Target, a helicase associated domain-containing protein from Streptomyces: MFLRTRVLLPDSEIWLTGYNTLRTWVREHGHARVPSDTTVKSGDDDGTYGLGAWVSEQRRAFKAGTLKAWRVDLLNEVGMVWSVTRGSGGT

Starting antibody Fv: VH: QVQLQQPGAELVKPGASVKLSCKASGYTFTGYEMNWVKQRPGQGLEWIGNILPKTGFANYNEKFKRKATLTVDTSSSTAYMQLSSLTSDDSAVYYCVREGIVEPEDNYWGQGTLVTVSA VL: DIVMTQAAPSVSVTPGESVSISCRSSKSLVGSGGISLLYWFLQRPGQSPQLLIYRVSSRASGVPDRFSGSGSGTAFTLRISRVEAEDVGVYYCLQDQNNTGTFGAGTKLELK

Predicted starting complex, target first:
């Protein structure tokens, strides 16, 4: 059924969009200290992805102990910084 | 010193599968990602995908999702790529490429395996 | 997919002179902070490709300063000054801005 192939994105596919966006950001900047308000261009020319918010969600889940182990491993491989609060504060 | 050992050649029949190996030495295998790149004569280079050896997580170019399967064996420091349902379009040199996860400039290529698909 | 175009399939240069190789992308490669993930590789005859330039203009370790990269947006250039015999080979650009790396078709450098 054609509609069945478009019904749902698995949770891992949604998560991997954020992960791959972070990987690109790390390759651009050389670190994973992403400010919380960071947005980046998405696959659409005009679309954006809320990378800062996504990274903050991963930090929050990690602190709470609810982030899946395979996700922690992937984030560690790209140099994830788990304790970051100062990069966005700037006044 | 970094080495990526690949077999020089593989001769295979149409419709079959082949599993290409890339044995790494001289560095911490799980500290770098492993990429695979295809080169057809006269057609340049195509990125196939990468694999993160610590987790075994692989990312694929959409063009190759149904063709290639990337795996690793960390106990032998070996990365593998299986190519399925081979056709003449799969005849090419295949490189494994070690790349720094944070520092992409930390980049090393194997010598490549020539795959020839022939009846 | 982002298509990378190297319009010249080959260039010929007299040893000691300079040459430029162009690469264009079908979409802007402006990432966060204005940084573009654009790379240049050299494949010498009978050898594997070798990284020359990363992030448009940064030279990889061991690459002589006669190799320089420039450009932004959709247009990028590799310049080779004082060309030597060891520079002969095929030059490829690569972009990795969208997590699907794509190469240009290559530009062969030949000596006159």
């Amino acid at each position: 059924m054609f509609l069945r192939t478009r019904v749902l994105l698995p949770d891992s596919e949604i998560w991997l969009t954020g992960y791959n966006t972070l990987r690109t950001w790390v390759r651009e900047h050389g670190h994973a200290r992403v400010p919380s308000d960071t947005t980046v261009k998405s696959g659409d020319d005009d679309g954006t992805y809320g990378l800062g918010a996504w990274v903050s969600e991963q930090r929050r889940a990690f602190k709470a102990g609810t982030l899946k182990a395979w996700r922690v491993d992937l984030l560690n491989e790209v140099g994830m910084v788990w304790s970051v609060t100062r990069g966005s504060g700037g006044t | 010193q970094v080495q990526l050992q690949q077999p020089g050649a593989e001769l295979v029949k149409p419709g079959a599968s082949v599993k290409l190996s890339c044995k790494a030495s001289g560095y911490t295998f799980t500290g770098y990602e492993m990429n695979w790149v295809k080169q057809r004569p006269g057609q340049g280079l195509e990125w196939i995908g990468n694999i993160l050896p610590k987790t075994g997580f692989a990312n694929y170019n959409e063009k190759f999702k149904r063709k290639a399967t990337l795996t690793v064996d960390t106990s032998s420091s070996t990365a593998y790529m299986q190519l399925s349902s081979l056709t003449s379009d799969d005849s090419a040199v295949y490189y494994c490429v070690r790349e720094g996860i944070v520092e992409p400039e930390d980049n090393y290529w194997g010598q490549g395996t020539l795959v020839t698909v022939s009846a | 997919d982002i298509v990378m175009t190297q319009a010249a399939p080959s260039v010929s240069v007299t040893p000691g002179e300079s040459v430029s190789i162009s690469c264009r992308s079908s979409k802007s490669l402006v990432g966060s902070g204005g940084i573009s993930l654009l790379y240049w590789f050299l494949q010498r005859p009978g050898q594997s490709p070798q990284l020359l330039i990363y992030r448009v203009s940064s030279r990889a370790s061991g690459v002589p300063d006669r190799f320089s990269g420039s450009g932004s947006g959709t247009a990028f250039t590799l310049r080779i000054s004082r060309v030597e015999a060891e520079d002969v080979g095929v030059y490829y650009c690569l972009q990795d801005q969208n997590n699907t790396g794509t190469f240009g078709a290559g530009t062969k450098l030949e000596l006159k």

The site centres on two helical stretches of the target, Leu16 to His29 and Ala69 to Val78, bordered by loops and a strand at Thr39 to Lys41. Initially, the heavy chain covers Leu16, Tyr19, Val26, Leu74 and Val78, the light chain lies along Thr24 and Glu28, and both supply carboxylates to Arg23 and Arg27.

Binder residues are marked heavy or light and numbered sequentially along each chain; unmarked residues belong to the target. All structures and effects on binding are computed predictions, and none is measured. Each variant is built on and compared with the reference, the best design so far, which changes only where stated.

## Variant 1

Heavy T55R + light Y39S + light R55E gives a large predicted loss. In the reference, heavy Thr55 rests on Leu74, light Tyr39 grazes Arg27, and light Arg55 hydrogen-bonds to the Arg27 backbone. Glutamate cannot donate that bond, but the variant has no reliable placement, leaving the cause unresolved.

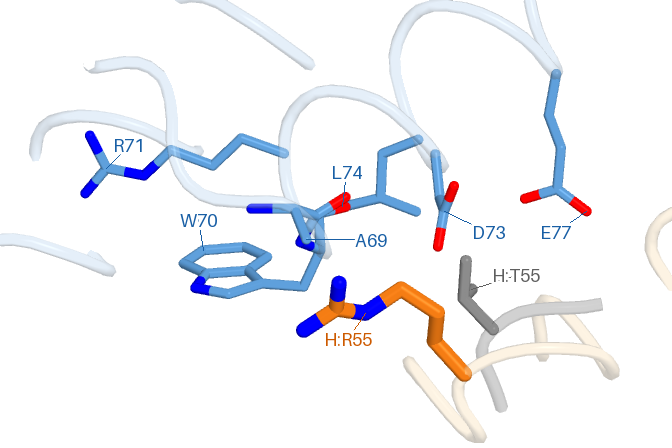
Heavy T55R overlaid on the reference pose near Asp73, Leu74 and Glu77, with the old side chain gray, the new one orange and target residues blue. Each close-up shows one of several predicted models, with close polar atoms joined by dashes; the discussion ignores those that don't recur across predictions.

## Variant 2

Heavy T55S + light G33Y also produces a large predicted loss. Serine removes a methyl group beside Leu74, while tyrosine adds a ring where light Gly33 just reaches His29. The binding geometry becomes uncertain, and either lost packing or crowding could be responsible.

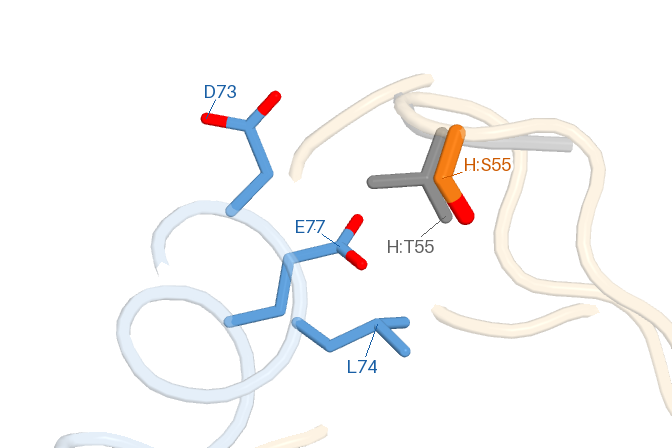
Heavy T55S overlaid on the reference pose beside Asp73, Leu74 and Glu77.

## Variant 3

Heavy E99W yields a predicted gain and becomes the reference. Heavy Glu99 in CDR-H3 forms a salt bridge with Arg27, whereas tryptophan only brushes it. Elsewhere, light Ile35 gains packing on His29 and light Arg55 bonds to the Glu28 backbone, although light Asp96 releases Arg23. The benefit may therefore be indirect, arising from how the neighbouring loops settle.

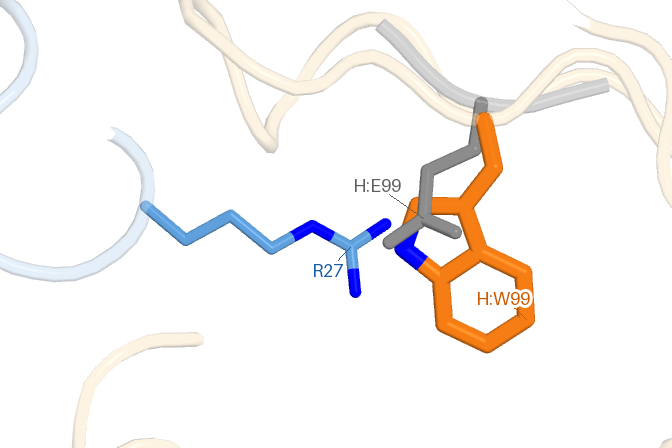
Heavy E99W beside Arg27.

## Variant 4

For heavy L52M + heavy I101Q + light L37T, the predicted loss is large. Heavy Leu52 covers Leu74 and Glu77, heavy Ile101 meets Arg23, Val26 and Val78, and light Leu37 lies against Arg27 and Glu28. Two of these nonpolar side chains become polar, plausibly weakening the packing, but no dependable pose is available to confirm this.

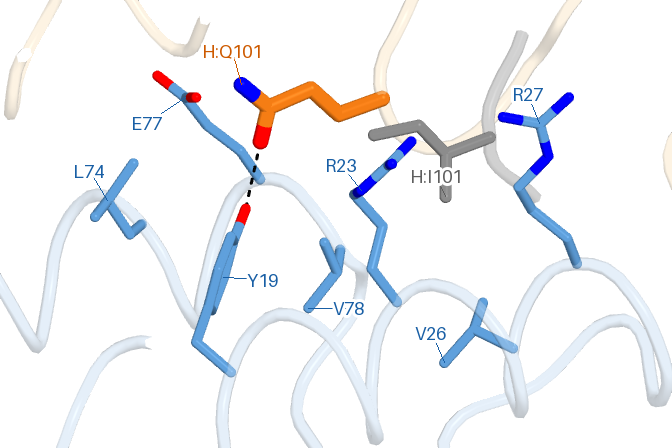
Heavy I101Q near Arg23, Val26 and Val78.

## Variant 5

Light N99V leads to a predicted loss. Light Asn99 in CDR-L3 hydrogen-bonds to Arg23, Thr24 and the Asn20 backbone. The valine side chain cannot form such bonds and keeps no stable contact here, which probably accounts for the result.

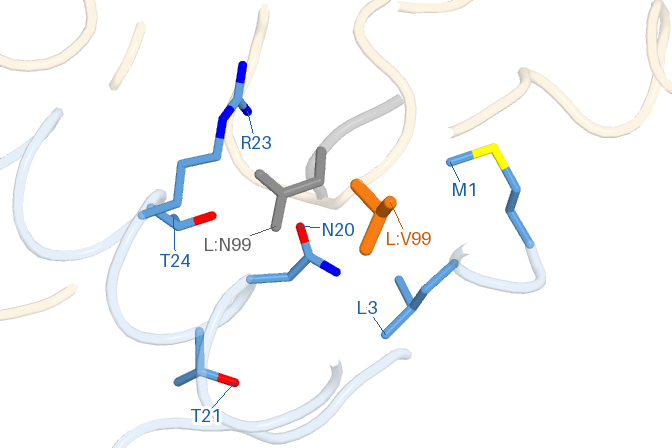
Light N99V near Asn20, Arg23 and Thr24.

## Variant 6

Heavy G100N + light L37F incurs a large predicted loss. Both substitutions add bulk near Arg27, which heavy Gly100 skims and light Leu37 packs against. Crowding is a possible cause, although the variant cannot be placed with confidence.

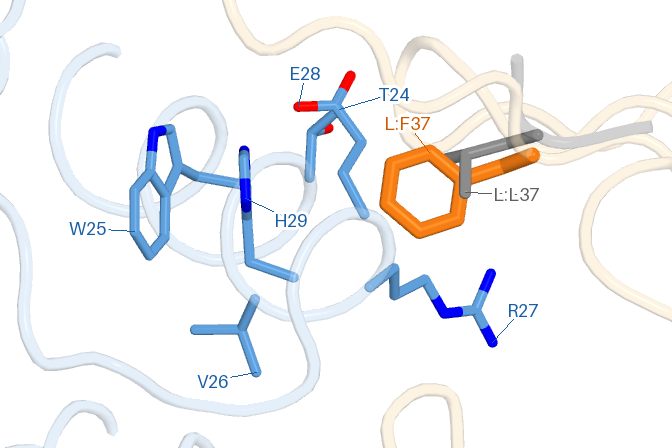
Light L37F overlaid on the reference pose beside Arg27 and Glu28.

## Variant 7

A large predicted loss follows heavy L52I + heavy W99G + light L37Q. The substitutions alter the branching against Leu74 and Glu77, remove the tryptophan ring near Arg27, and replace the leucine on Arg27 and Glu28 with a polar amide. No credible pose emerges, and their effects cannot be separated.

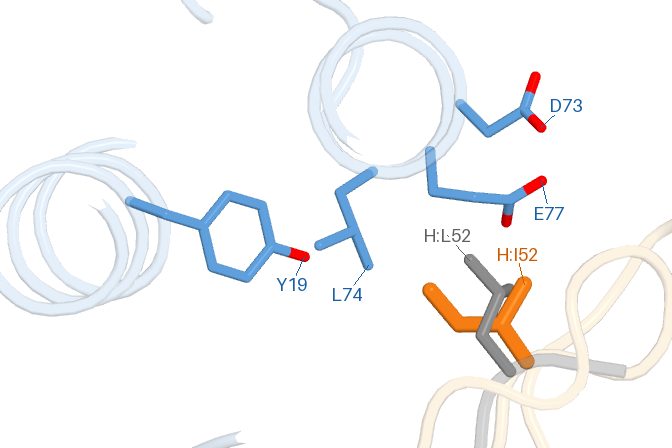
Heavy L52I overlaid on the reference pose near Tyr19, Leu74 and Glu77.

## Variant 8

Heavy G31Q + heavy G100K + light D96L results in a predicted loss. Heavy Gln31 stays marginal to Glu77, heavy Lys100 finds no lasting partner, and light Leu96 gives up the salt bridge to Arg27. The pose shifts, with heavy Leu52 moving from Glu77 to Tyr19. Removing an acid and adding a base near an arginine may be unfavorable, but neither change is isolated.

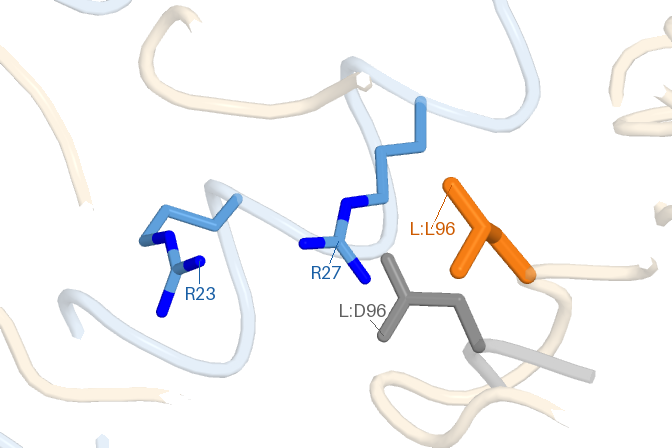
Light D96L beside Arg23 and Arg27.

## Variant 9

With heavy A58T + heavy W99E, the outcome is a predicted loss. Heavy position 58 gives up a marginal contact with Arg4. Heavy Glu99 recovers its salt bridge to Arg27, but the light-chain contacts with His29 and the Glu28 backbone gained in variant 3 disappear. That reversal points to the glutamate, although the threonine may contribute.

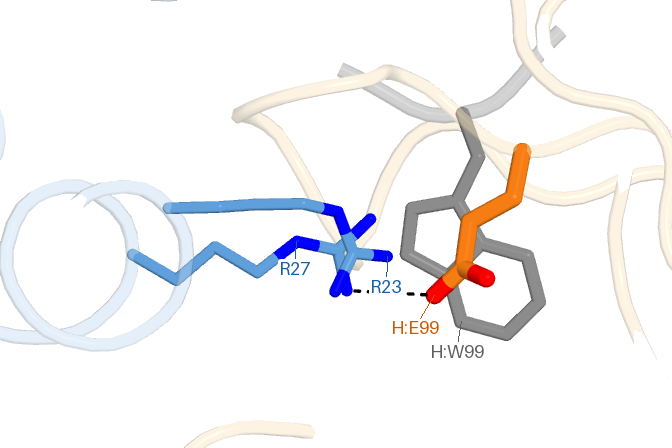
Heavy W99E beside Arg23 and Arg27.

## Variant 10

Light S32R alone causes a large predicted loss. Light Ser32 in CDR-L1 hydrogen-bonds to Trp25, Glu28 and His29, and its backbone also binds Glu28. The variant has no trustworthy pose; arginine is probably too long for this closely fitted position, despite the acidic residue nearby.

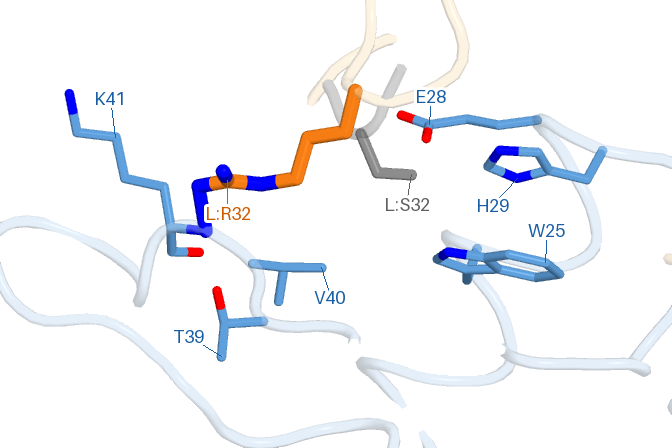
Light S32R near Trp25, Glu28 and His29.

## Variant 11

Light D96F leaves predicted binding about unchanged and is not retained. The salt bridge to Arg27 gives way to aromatic packing on the same residue, and light Asn99 gains a hydrogen bond to it. These contacts seem to compensate, so a charge at light position 96 appears dispensable in this background.

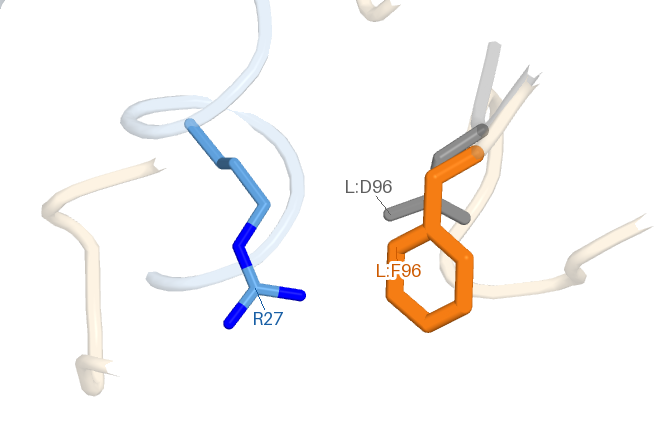
Light D96F beside Arg27, with the reference overlaid on the new pose.

## Variant 12

Heavy T55Y + light N99V brings a predicted gain and becomes the reference. Where heavy Thr55 in CDR-H2 touches only Asp73, tyrosine spans Trp70, Asp73 and Leu74 and hydrogen-bonds to Asp73. Light Val99 trades hydrogen bonds for packing on Asn20 and Arg23. The pose shifts, letting heavy Asn59 bond to Asn20 and the CDR-H3 backbone to Arg23 and Arg27.

Since light N99V alone is a predicted loss, the tyrosine probably drives the gain, its ring and hydroxyl suiting a mixed nonpolar and acidic surface. The valine may nevertheless fit the new pose better than the old.

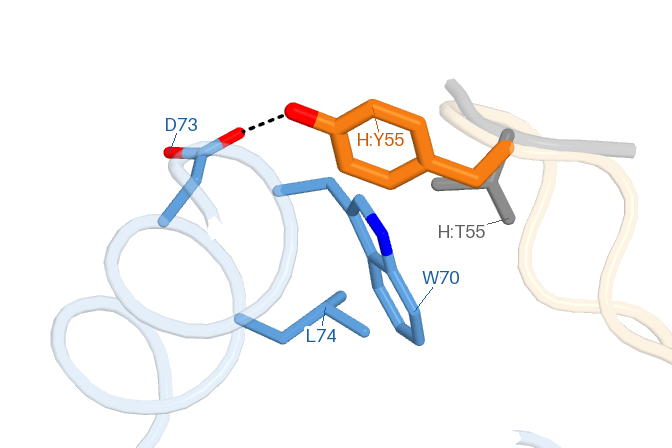
Heavy T55Y against Trp70, Asp73 and Leu74, with the previous reference overlaid on the new pose.

## Variant 13

Heavy V102K registers a predicted loss. Heavy Val102 in CDR-H3 sits against Arg23, Val26 and Val78; lysine keeps the valine contacts but loses Arg23. A positive charge is probably ill suited to a nonpolar patch flanked by arginine.

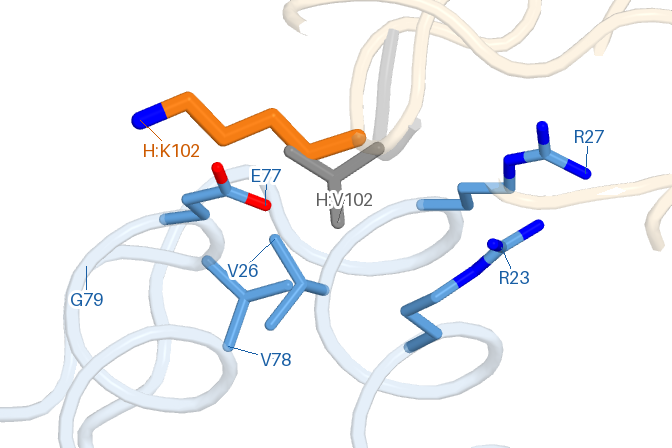
Heavy V102K near Arg23, Val26 and Val78.

## Variant 14

Light L37F by itself gives a large predicted loss. Phenylalanine still contacts Arg27 and Glu28, but the pose shifts, and Arg27 loses its salt bridge to heavy Glu33 and its bonds to the backbone of heavy Gly100 and Ile101. The larger ring appears to disrupt this network, and may also have contributed in variant 6.

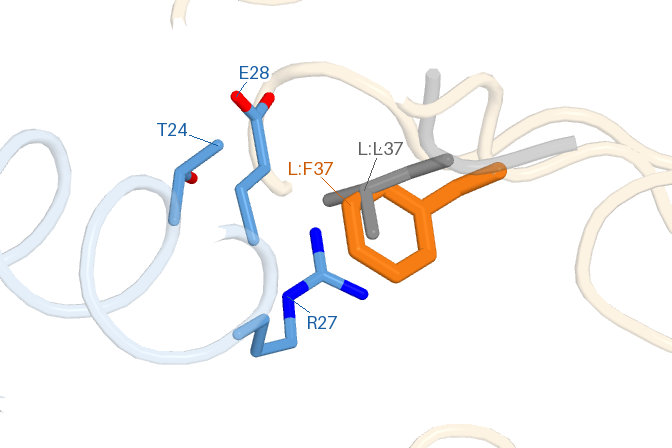
Light L37F beside Thr24, Arg27 and Glu28.

## Variant 15

Heavy V102K + light G33S amounts to a predicted loss. The lysine again loses Arg23. Light Ser33 adds packing and a hydrogen bond at His29, while the light Ser32 backbone lets go of Glu28 and His29. The serine does not rescue the lysine, and its own effect remains unclear.

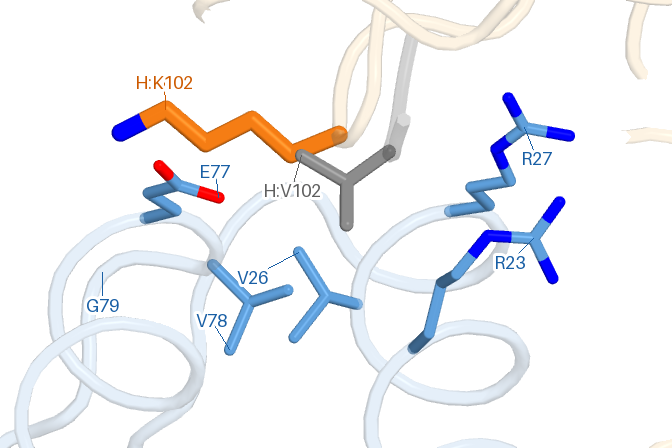
Heavy V102K near Arg23, Val26 and Val78 in the double variant.

## Variant 16

Heavy K54I + light G33S + light D96E produces a predicted gain and becomes the reference. Heavy position 54 exchanges a salt bridge with Asp73 for packing on Glu77. Light Ser33 hydrogen-bonds to Glu28, and the longer light Glu96 adds packing to its salt bridge with Arg27. Heavy Leu52 and Phe57 also reach Tyr19 and Leu8, respectively. Broader packing may outweigh the lost ion pair, but no single substitution can be credited.

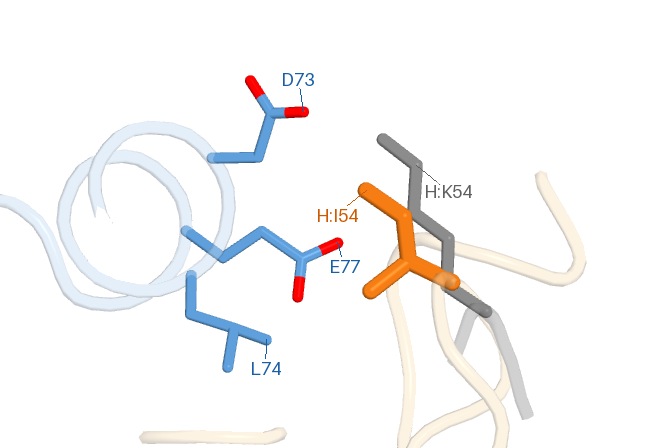
Heavy K54I near Asp73, Leu74 and Glu77.

## Variant 17

Heavy Y55S + heavy V102A carries a large predicted loss. Heavy Ser55 keeps Leu74 and finds hydrogen bonds to Arg6 and Glu77, but leaves Trp70 and Asp73. Heavy Ala102 contacts Gly30 instead of Val26 and Val78. Both side chains shrink, and the new polar contacts apparently cannot replace the surface they covered.

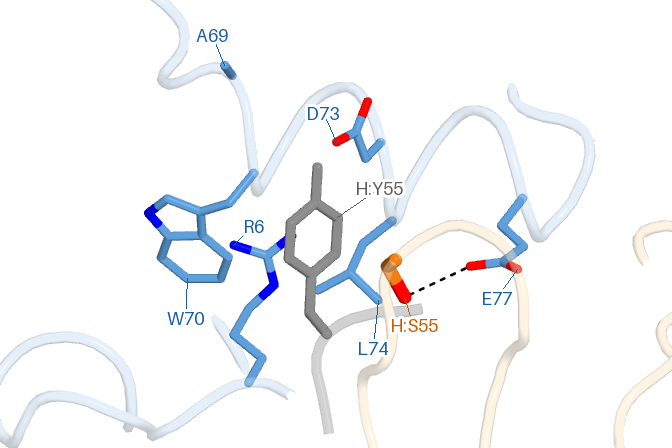
Heavy Y55S near Arg6, Trp70, Asp73, Leu74 and Glu77.

## Variant 18

Light S33Y + light E96D shows a large predicted loss. Light Tyr33 abandons Glu28 for packing on His29 and a hydrogen bond to Thr38. Light Asp96 keeps the Arg27 salt bridge without the packing, and light Tyr39 loses its bond to Arg27. Earlier references tolerate the aspartate, whereas variant 2 also contains this tyrosine, making the ring the likelier, though unconfirmed, cause.

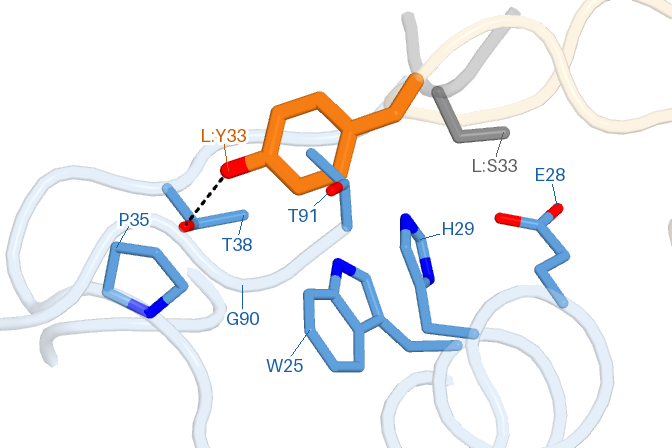
Light S33Y near Glu28, His29 and Thr38.

## Final design and target preferences

The best design is variant 16: VH: QVQLQQPGAELVKPGASVKLSCKASGYTFTGYEMNWVKQRPGQGLEWIGNILPIYGFANYNEKFKRKATLTVDTSSSTAYMQLSSLTSDDSAVYYCVRWGIVEPEDNYWGQGTLVTVSA VL: DIVMTQAAPSVSVTPGESVSISCRSSKSLVGSSGISLLYWFLQRPGQSPQLLIYRVSSRASGVPDRFSGSGSGTAFTLRISRVEAEDVGVYYCLQEQNVTGTFGAGTKLELK

It carries heavy K54I + T55Y + E99W and light G33S + D96E + N99V. The predicted gain over the start is large, and the modelled interface is moderately confident.

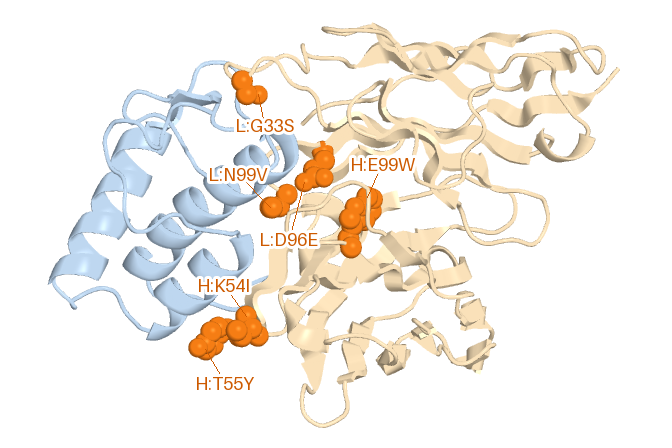
The final complex, with the target pale blue, the binder pale orange and side chains that differ from the start as orange spheres.

The predictions favor a close fit around Arg27, with hydrogen bonds from the backbone of heavy Gly100 and Ile101 and from light Tyr39, leucine at light 37, and glutamate at light 96, where phenylalanine is tolerated in an earlier background. Heavy Glu33 pairs with Arg23. More acid is not necessarily better, since tryptophan is preferred to glutamate at heavy 99.

The surface around Trp70 and Leu74 is best served by aromatics: tyrosine at heavy 55, also bonding to Asp73, beside heavy Phe57. Aliphatic residues at heavy 52, 54, 101 and 102 cover Tyr19, Glu77, Val26 and Val78. At the Glu28 edge, the models favor small polar residues at light 32 and 33, with light Arg55 binding the target backbone.

The clearest substitutions to avoid are arginine at light 32, phenylalanine at light 37 and lysine at heavy 102. Tyrosine at light 33, serine at heavy 55 and polar residues at light 37 are also disfavored, though only on evidence from combined substitutions.